Researcher: This site on a GNAT family acetyltransferase from Candidatus Rhodobacter lobularis mixes positively charged arginines, exposed loop backbone and hydrophobic side chains. How can one nanobody satisfy the polar groups while covering the oily ones?

The target sequence is: MRVTGAVGRPTGLCVVKGAELEQLYVDARARRQGVARELCKDAEARIREAGHALAFLACAIGNSRARAFYEAQGWALAGNKEVLLETAEVPFPLTVWRFEKPL

The starting nanobody is: QVQLVESGGGLVQAGDSLRLSCAASGRTSSIDVVAWFRQAPGKEREFVAAIMWLDGVTYYADSVRGRFTISKDNAKNTVNLRMNSLKSEDTAIYYCAAVDDFPGIYIFLEEYYDYWGQGTQVTVSS

In silico complex, binder last:
């Protein structure tokens, strides 16, 4: 996990699990300052250093701004995927866009 | 930098319909997702529905699918929640929430939303 900003009030969050960029979040105070791009590049480097040749991520279908961001970073839409998201009480099924990037 | 104001709550009978509105102001062109959450007395706040600001793609909690419709009015910068076939279980304070960056796949988790309205009460009586 990678965070930016002050302790207790981070401005960015990037979680990598294996070959997956699992979470990318930038606080409203830090948006449009290139933080998301830097976190994405850091995630790709960490996945490559862990020995994976293909990185992947998921985002909600219909989020055109996110799709444009990832495509600009060299990720490609590989299709739809059904996932089951864990919650505190009941798993939440969701169909998502899967993106991939050769490293 | 985004302000949200909910309206349209009230007291209705079971089986009735009601429409909530969420007026967005400020830097609204940067919004990615708008969602409705609700909190019934004694319960945690739960996801109701979401809409992708640009594409208009919608998502619903299972408890409201088929009864509620989320939509966007670009001319008024508002997001509406039309609630049909209301049940007493729908009684809650309804909150509009927004984020101006993409939340990945976690559109139903309240912690990813930065901007919140103050809520509007919906009460469904039998």
């Amino acid at each position: 996990m990678r965070v930016t900003g002050a302790v207790g009030r981070p401005t960015g969050l990037c979680v990598v699990k294996g070959a997956e960029l699992e979470q990318l979040y930038v606080d409203a105070r830090a948006r449009r300052q290139g933080v998301a791009r830097e976190l994405c590049k850091d995630a790709e480097a960490r996945i490559r250093e862990a020995g994976h040749a293909l990185a992947f991520l998921a985002c909600a279908i219909g989020n055109s701004r996110a799709r444009a961001f990832y495509e600009a970073q060299g990720w490609a839409l590989a299709g739809n995927k059904e996932v089951l998201l864990e919650t505190a009480e009941v798993p939440f099924p969701l169909t998502v866009w899967r993106f991939e990037k050769p490293l | 930098q985004v302000q949200l104001v909910e309206s349209g709550g009230g007291l209705v009978q079971a089986g009735d319909s009601l429409r909530l509105s969420c007026a967005a102001s400020g830097r609204t062109s940067s919004i990615d997702v708008v969602a409705w959450f609700r909190q019934a007395p004694g319960k945690e706040r739960e996801f109701v529905a979401a809409i992708m600001w640009l594409d208009g793609v919608t998502y619903y909690a299972d408890s409201v699918r088929g009864r509620f419709t989320i939509s966007k009015d670009n001319a008024k910068n508002t997001v509406n929640l039309r609630m049909n076939s209301l049940k007493s279980e729908d009684t809650a304070i309804y909150y509009c929430a927004a984020v101006d960056d993409f939340p990945g796949i976690y559109i139903f988790l309240e912690e990813y939303y930065d901007y919140w309205g103050q809520g509007t009460q919906v009460t469904v009586s039998s």

Modeller: The structures are model-generated and the binding effects predicted from them, so neither is measured. Numbering is sequential along each chain, with no antibody scheme.

Researcher: Is the nanobody mutant with Tyr59Ala in CDR2 and Gly104Ala in CDR3 worth pursuing for binding?

Modeller: No, it is predicted to bind far worse than the start. Tyr59 hydrogen-bonds to the backbone of target Ile61 and rests against Leu94, while Gly104 pairs backbone to backbone with target Ala60. Alanine removes the tyrosine's ring and hydroxyl and might crowd the glycine's position, but the mutant cannot be placed reliably, so the cause stays open.

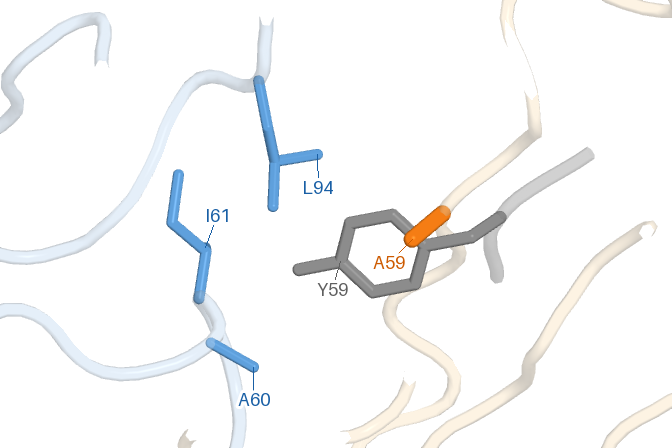
Tyr59Ala near target Ala60, Ile61 and Leu94, with the old side chain gray, the new one orange and target residues blue. In every panel, a dashed line is a polar contact in that particular model; the text follows the consensus of the predictions, so the two can differ.

Researcher: Should Phe108Pro with Tyr112Glu, both in CDR3, bind worse than the start?

Modeller: Yes, far worse in the prediction. Phe108 covers target Leu85, Thr87 and Phe92, and Tyr112 hydrogen-bonds to target Gln23 and lies against Tyr25. Lost aromatic packing may contribute, but there is no dependable structure of the mutant, and this pair cannot separate the substitutions.

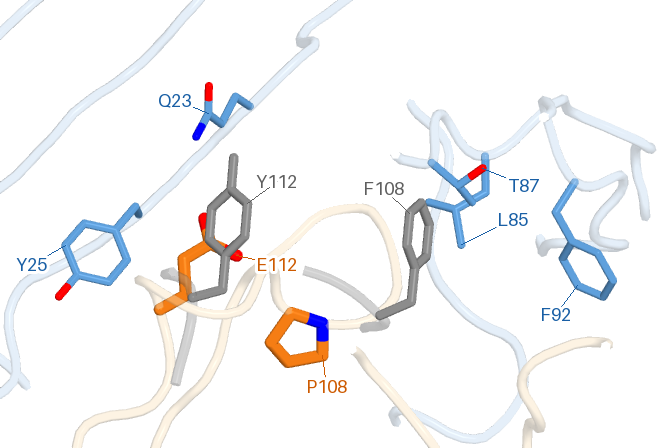
Tyr112Glu and Phe108Pro with target Gln23, Tyr25, Leu85, Thr87 and Phe92.

Researcher: Is the CDR3 mutant with Asp101Gly and Tyr106Asn a poorer binder than the start?

Modeller: Yes, it is expected to be poorer. Asp101 originally touches target Arg31, and Tyr106 meets target Gln23 and Leu85. Both replacements are smaller and might leave gaps, though the mutant's position on the target is uncertain.

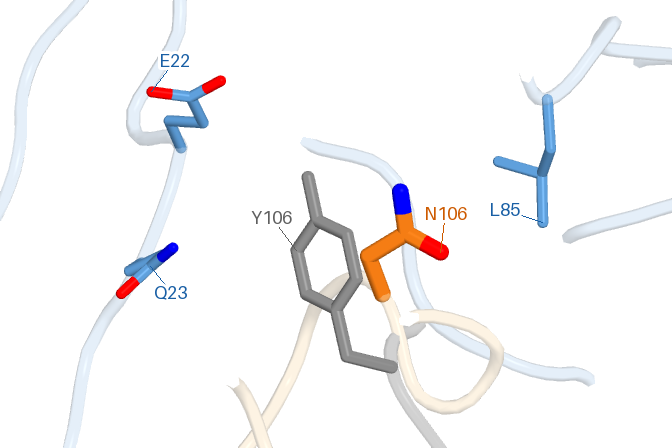
Tyr106Asn with target Glu22, Gln23 and Leu85.

Researcher: How would Ser30Gly in CDR1 change the interaction?

Modeller: Predicted binding stays about the same, so the start remains the best design so far. Either residue hydrogen-bonds to target Arg65 through its own backbone, which probably makes the serine side chain dispensable.

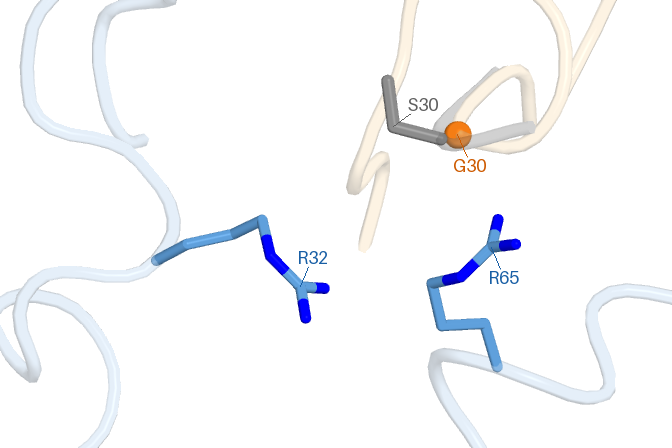
Ser30Gly with target Arg32 and Arg65.

Researcher: Is the nanobody a worse binder after Asp32Gln in CDR1 and Tyr106Leu in CDR3?

Modeller: Yes, it is computed to bind far worse. Glutamine lacks the charge behind Asp32's salt bridge to target Arg65, and leucine lacks the ring that Tyr106 sets against target Gln23 and Leu85. Either could matter, and no trustworthy bound arrangement emerges to tell us which.

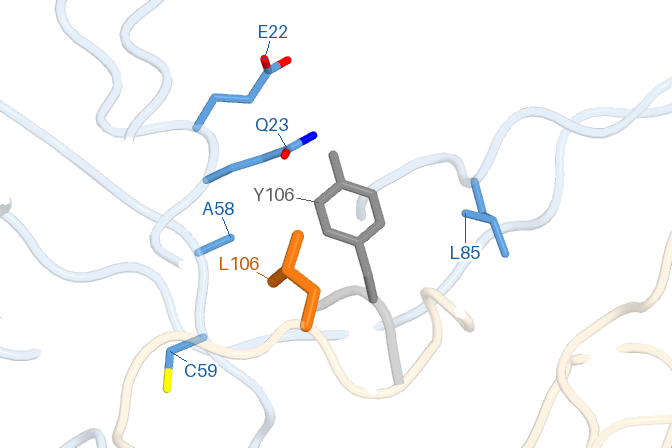
Tyr106Leu with target Glu22, Gln23, Ala58, Cys59 and Leu85.

Researcher: Does Asp100Glu in CDR3 undermine what the start already does well?

Modeller: No, it improves predicted binding and gives the best design so far. Asp100 forms salt bridges with target Arg31 and Arg32. Glu100 keeps the Arg32 bridge and engages Arg31 through a backbone hydrogen bond instead. Its extra methylene may let the loop sit more comfortably while still pairing charges.

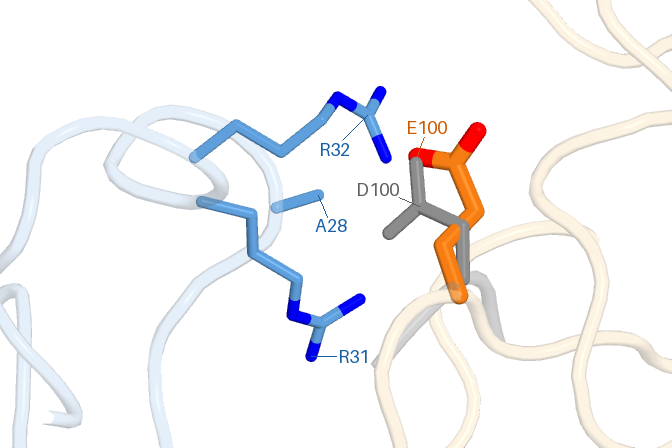
Asp100Glu with target Ala28, Arg31 and Arg32.

Researcher: With Glu100 carried forward, is Asp55Tyr plus Tyr59Trp in CDR2 worth pursuing?

Modeller: No, the prediction is far weaker binding. Asp55 sits against target Gly62 and hydrogen-bonds to Ser64, while Tyr59 bonds to the target's Ile61 backbone. Bulkier rings may not fit along that loop, although the mutant has no reliable placement to check.

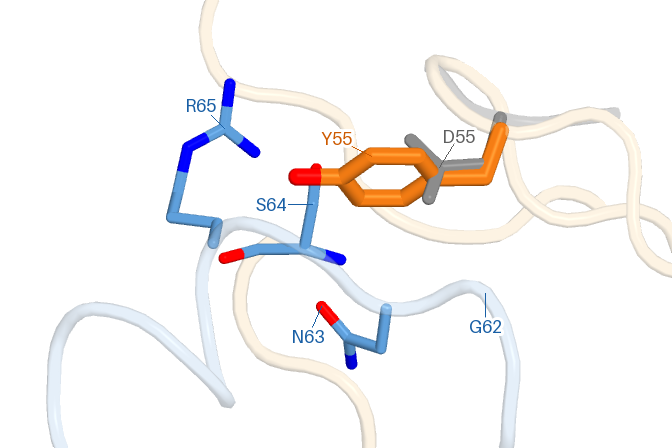
Asp55Tyr, with the mutant laid onto the earlier design's pose, beside target Gly62, Asn63, Ser64 and Arg65.

Researcher: Should Asp101Glu with Phe108Pro in CDR3 bind worse than the best design so far?

Modeller: No, it is expected to bind about equally, and neither substitution is kept. Binder residue 101 switches its salt bridge from target Arg32 to Arg31. Proline retains the phenylalanine's contacts with target Leu85 and Phe92 and also reaches Thr87. A ring of the aromatic kind therefore seems optional here, which casts suspicion on Tyr112Glu in the earlier proline mutant, though the backgrounds differ.

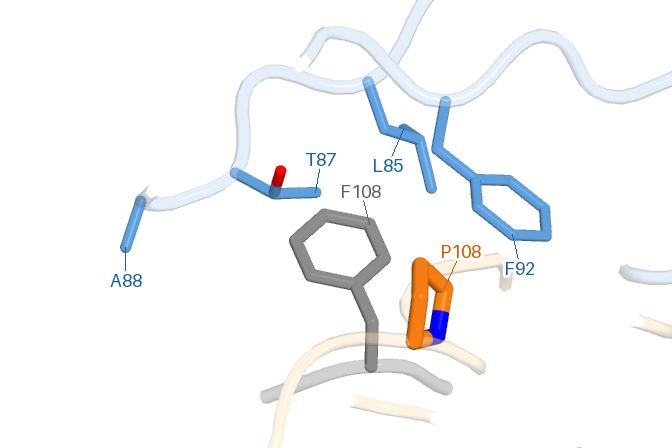
Phe108Pro with target Leu85, Thr87, Ala88 and Phe92.

Researcher: Is the mutant with Ser29Glu in CDR1 and Pro103Phe in CDR3 a poorer binder?

Modeller: No, it is predicted to be far better, and both substitutions carry forward. Pro103 touches target Leu24 and Tyr70, and phenylalanine extends that to Ala36 and Phe69. Backbone hydrogen bonds are lost from binder residues 29 to 31 to target Arg65, from 103 to target Tyr70 and from 104 to target Ala60. Since Glu29 finds no lasting partner, filling a hydrophobic pocket is a plausible explanation, but neither substitution is tested alone.

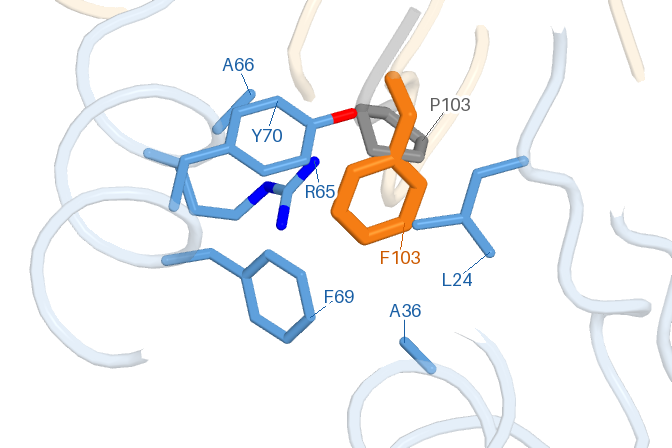
Pro103Phe with target Leu24, Ala36, Phe69 and Tyr70.

Researcher: How would Asp32Asn in CDR1 with Asp101Glu in CDR3 change this new design's interaction?

Modeller: Modelled binding is essentially unchanged, so neither is adopted. Both aspartates form salt bridges with target Arg65 in the best design so far. Asn32 instead hydrogen-bonds to target Asn63, and Glu101 pairs with target Arg31. Binder Ser30 and Ile31 regain their backbone bonds to Arg65, perhaps helping to offset the lost bridges.

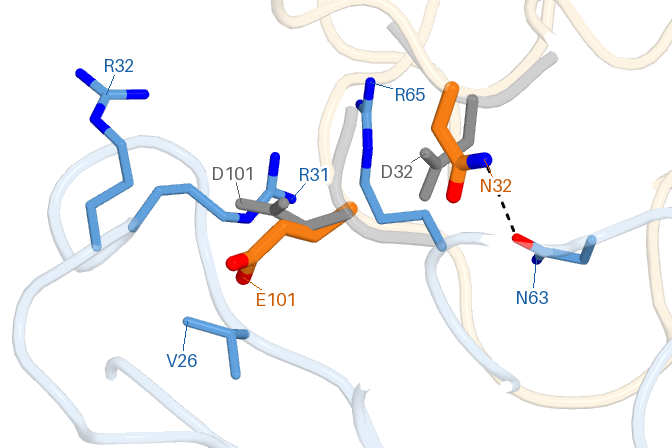
Asp101Glu and Asp32Asn with target Arg31, Arg32, Asn63 and Arg65.

Researcher: Is the nanobody a worse binder after Glu29Asp in CDR1?

Modeller: No, predicted binding is about the same, and Glu29 stays. Neither acid makes a persistent contact with the target, so their difference in length probably matters little.

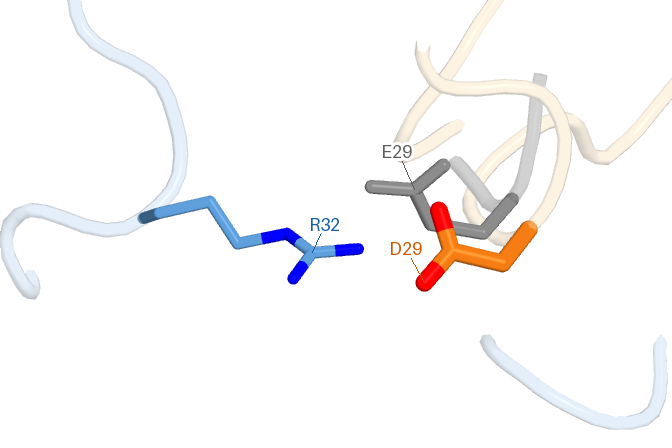
Glu29Asp with target Arg32.

Researcher: Does Asp32Glu in CDR1 with Met52Asn in CDR2 undermine the best design so far?

Modeller: Yes, computed binding is far worse. Glu32 still touches target Arg65 but loses the salt bridge, while meeting Asn63 and bonding to the Ser64 backbone. Met52 lies across target Gly62 and Asn63, whereas Asn52 leaves Asn63 and hydrogen-bonds to the Ile61 and Gly62 backbone. The new bonds may not repay the cost of stripping water from polar groups.

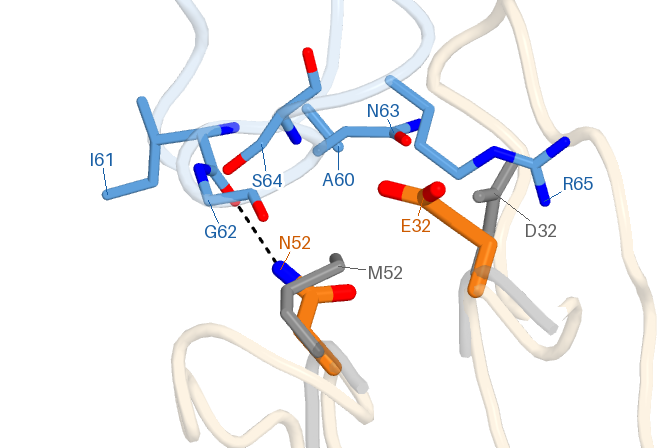
Asp32Glu and Met52Asn with target Ile61, Gly62, Asn63, Ser64 and Arg65.

Researcher: Is Ile105Met in CDR3 worth pursuing?

Modeller: Not for binding, which is predicted to be unchanged, so Ile105 remains. Methionine keeps the contacts with target Ala58, Leu85 and Val96 but loses Cys59. Nearby, binder Gly104 regains its bond to target Ala60, and binder Tyr106 gains one to target Glu22. This patch appears to accept either hydrophobic shape.

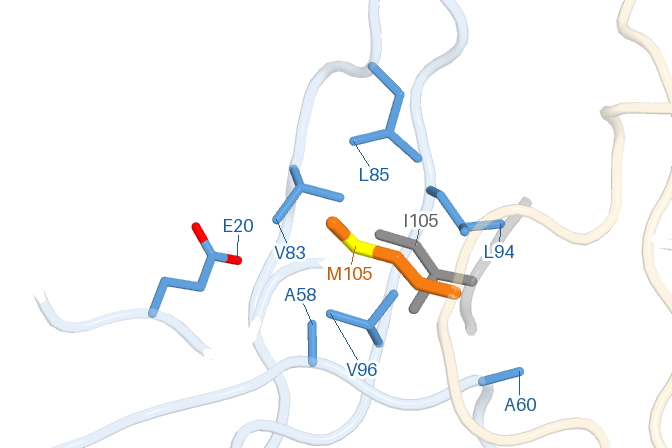
Ile105Met with target Ala58, Ala60, Leu85 and Val96.

Researcher: Should Met52Gln in CDR2 bind worse than the best design so far?

Modeller: Yes, far worse by prediction. Like asparagine, glutamine bonds to the backbone of target Ile61 and loses Asn63, and binder Val57 again loses touch with target Gly62. Because glutamine is close to methionine in size, this single substitution suggests that nonpolar cover matters more here than another hydrogen bond.

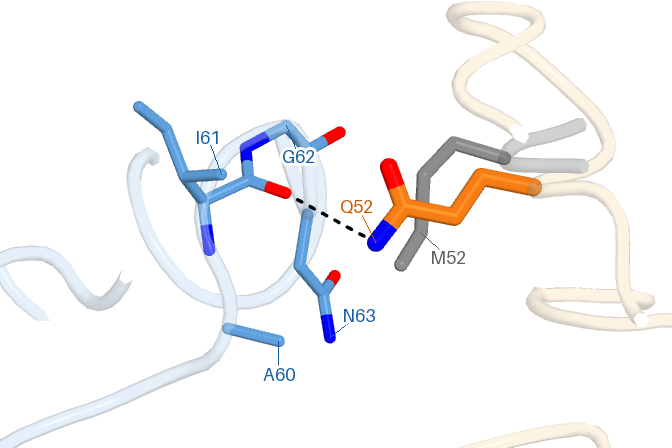
Met52Gln with target Ala60, Ile61, Gly62 and Asn63.

Researcher: Is the mutant with Met52Phe in CDR2 and Asp101Thr in CDR3 a poorer binder?

Modeller: Yes, it is modelled as poorer. Phe52 preserves contact with target Gly62 and Asn63 and adds Ala60. Thr101 gives up the aspartate's contact with target Arg31 and its salt bridge to Arg65, with nothing steady in their place. That may explain the decline, but the ring's bulk could also contribute.

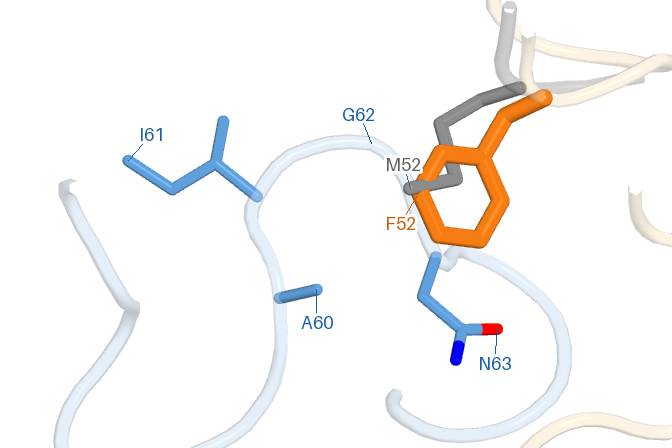
Met52Phe with target Ala60, Ile61, Gly62 and Asn63.

Researcher: How would Asp101Glu with Phe108Ile, both in CDR3, change the interaction?

Modeller: They are predicted to strengthen it, and both are kept. Glu101 leaves target Arg65, stays against Arg31 and hydrogen-bonds to the Arg32 backbone. Ile108 holds target Leu85 and Phe92 but loses Thr87, and binder Gly104 recovers its backbone bond to target Ala60. The loop may settle better, but neither substitution can take sole credit, and Asp101Glu brings no net gain in its other pairings.

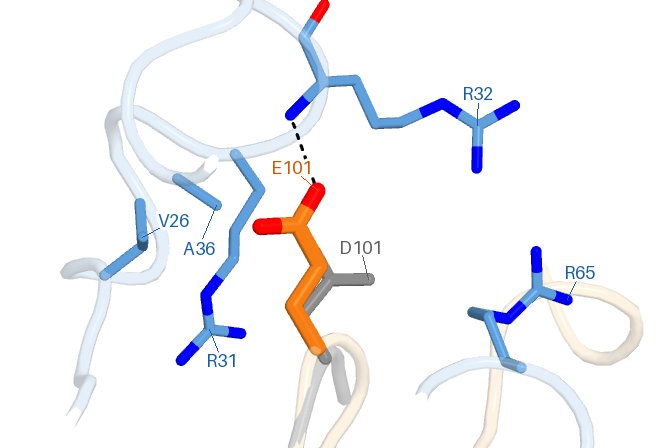
Asp101Glu with target Val26, Arg31, Arg32, Ala36 and Arg65.

Researcher: Which design is best overall?

Modeller: The one carrying Ser29Glu, Asp100Glu, Asp101Glu, Pro103Phe and Phe108Ile. It is predicted to bind far better than the start, with a confidently modelled interface.

Its sequence is: QVQLVESGGGLVQAGDSLRLSCAASGRTESIDVVAWFRQAPGKEREFVAAIMWLDGVTYYADSVRGRFTISKDNAKNTVNLRMNSLKSEDTAIYYCAAVEEFFGIYIILEEYYDYWGQGTQVTVSS

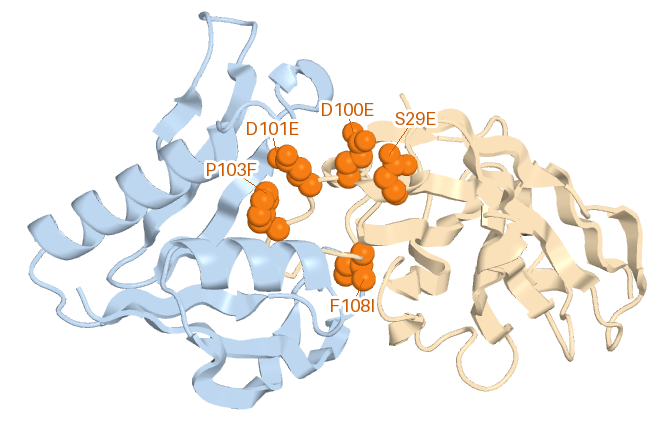
The whole final complex, with the target pale blue, the binder pale orange and side chains that differ from the start as orange spheres.

Researcher: What does this target want from a binder?

Modeller: The predictions favor a hydrophobic center in CDR3: Phe103 against target Leu24, Ala36, Phe69 and Tyr70, isoleucine or methionine at 105 against target Ala58, Leu85 and Val96, and a nonpolar residue such as Ile108 against target Leu85 and Phe92. In CDR2, they favor Met52 covering target Gly62 and Asn63.

Near the arginines, they favor acids, with binder Asp32 facing target Arg65 and binder Glu101 and Asp114 facing target Arg31. Glutamate at 100 helps as a single substitution, although its contacts do not persist in the final complex. Binder positions 29 and 30 tolerate the small changes tried.

The clearest thing to avoid is a polar amide at binder position 52. It also looks prudent to preserve binder Asp55, Tyr59, Gly104, Tyr106 and Tyr112, although that evidence comes only from paired substitutions in mutants whose bound structures are uncertain.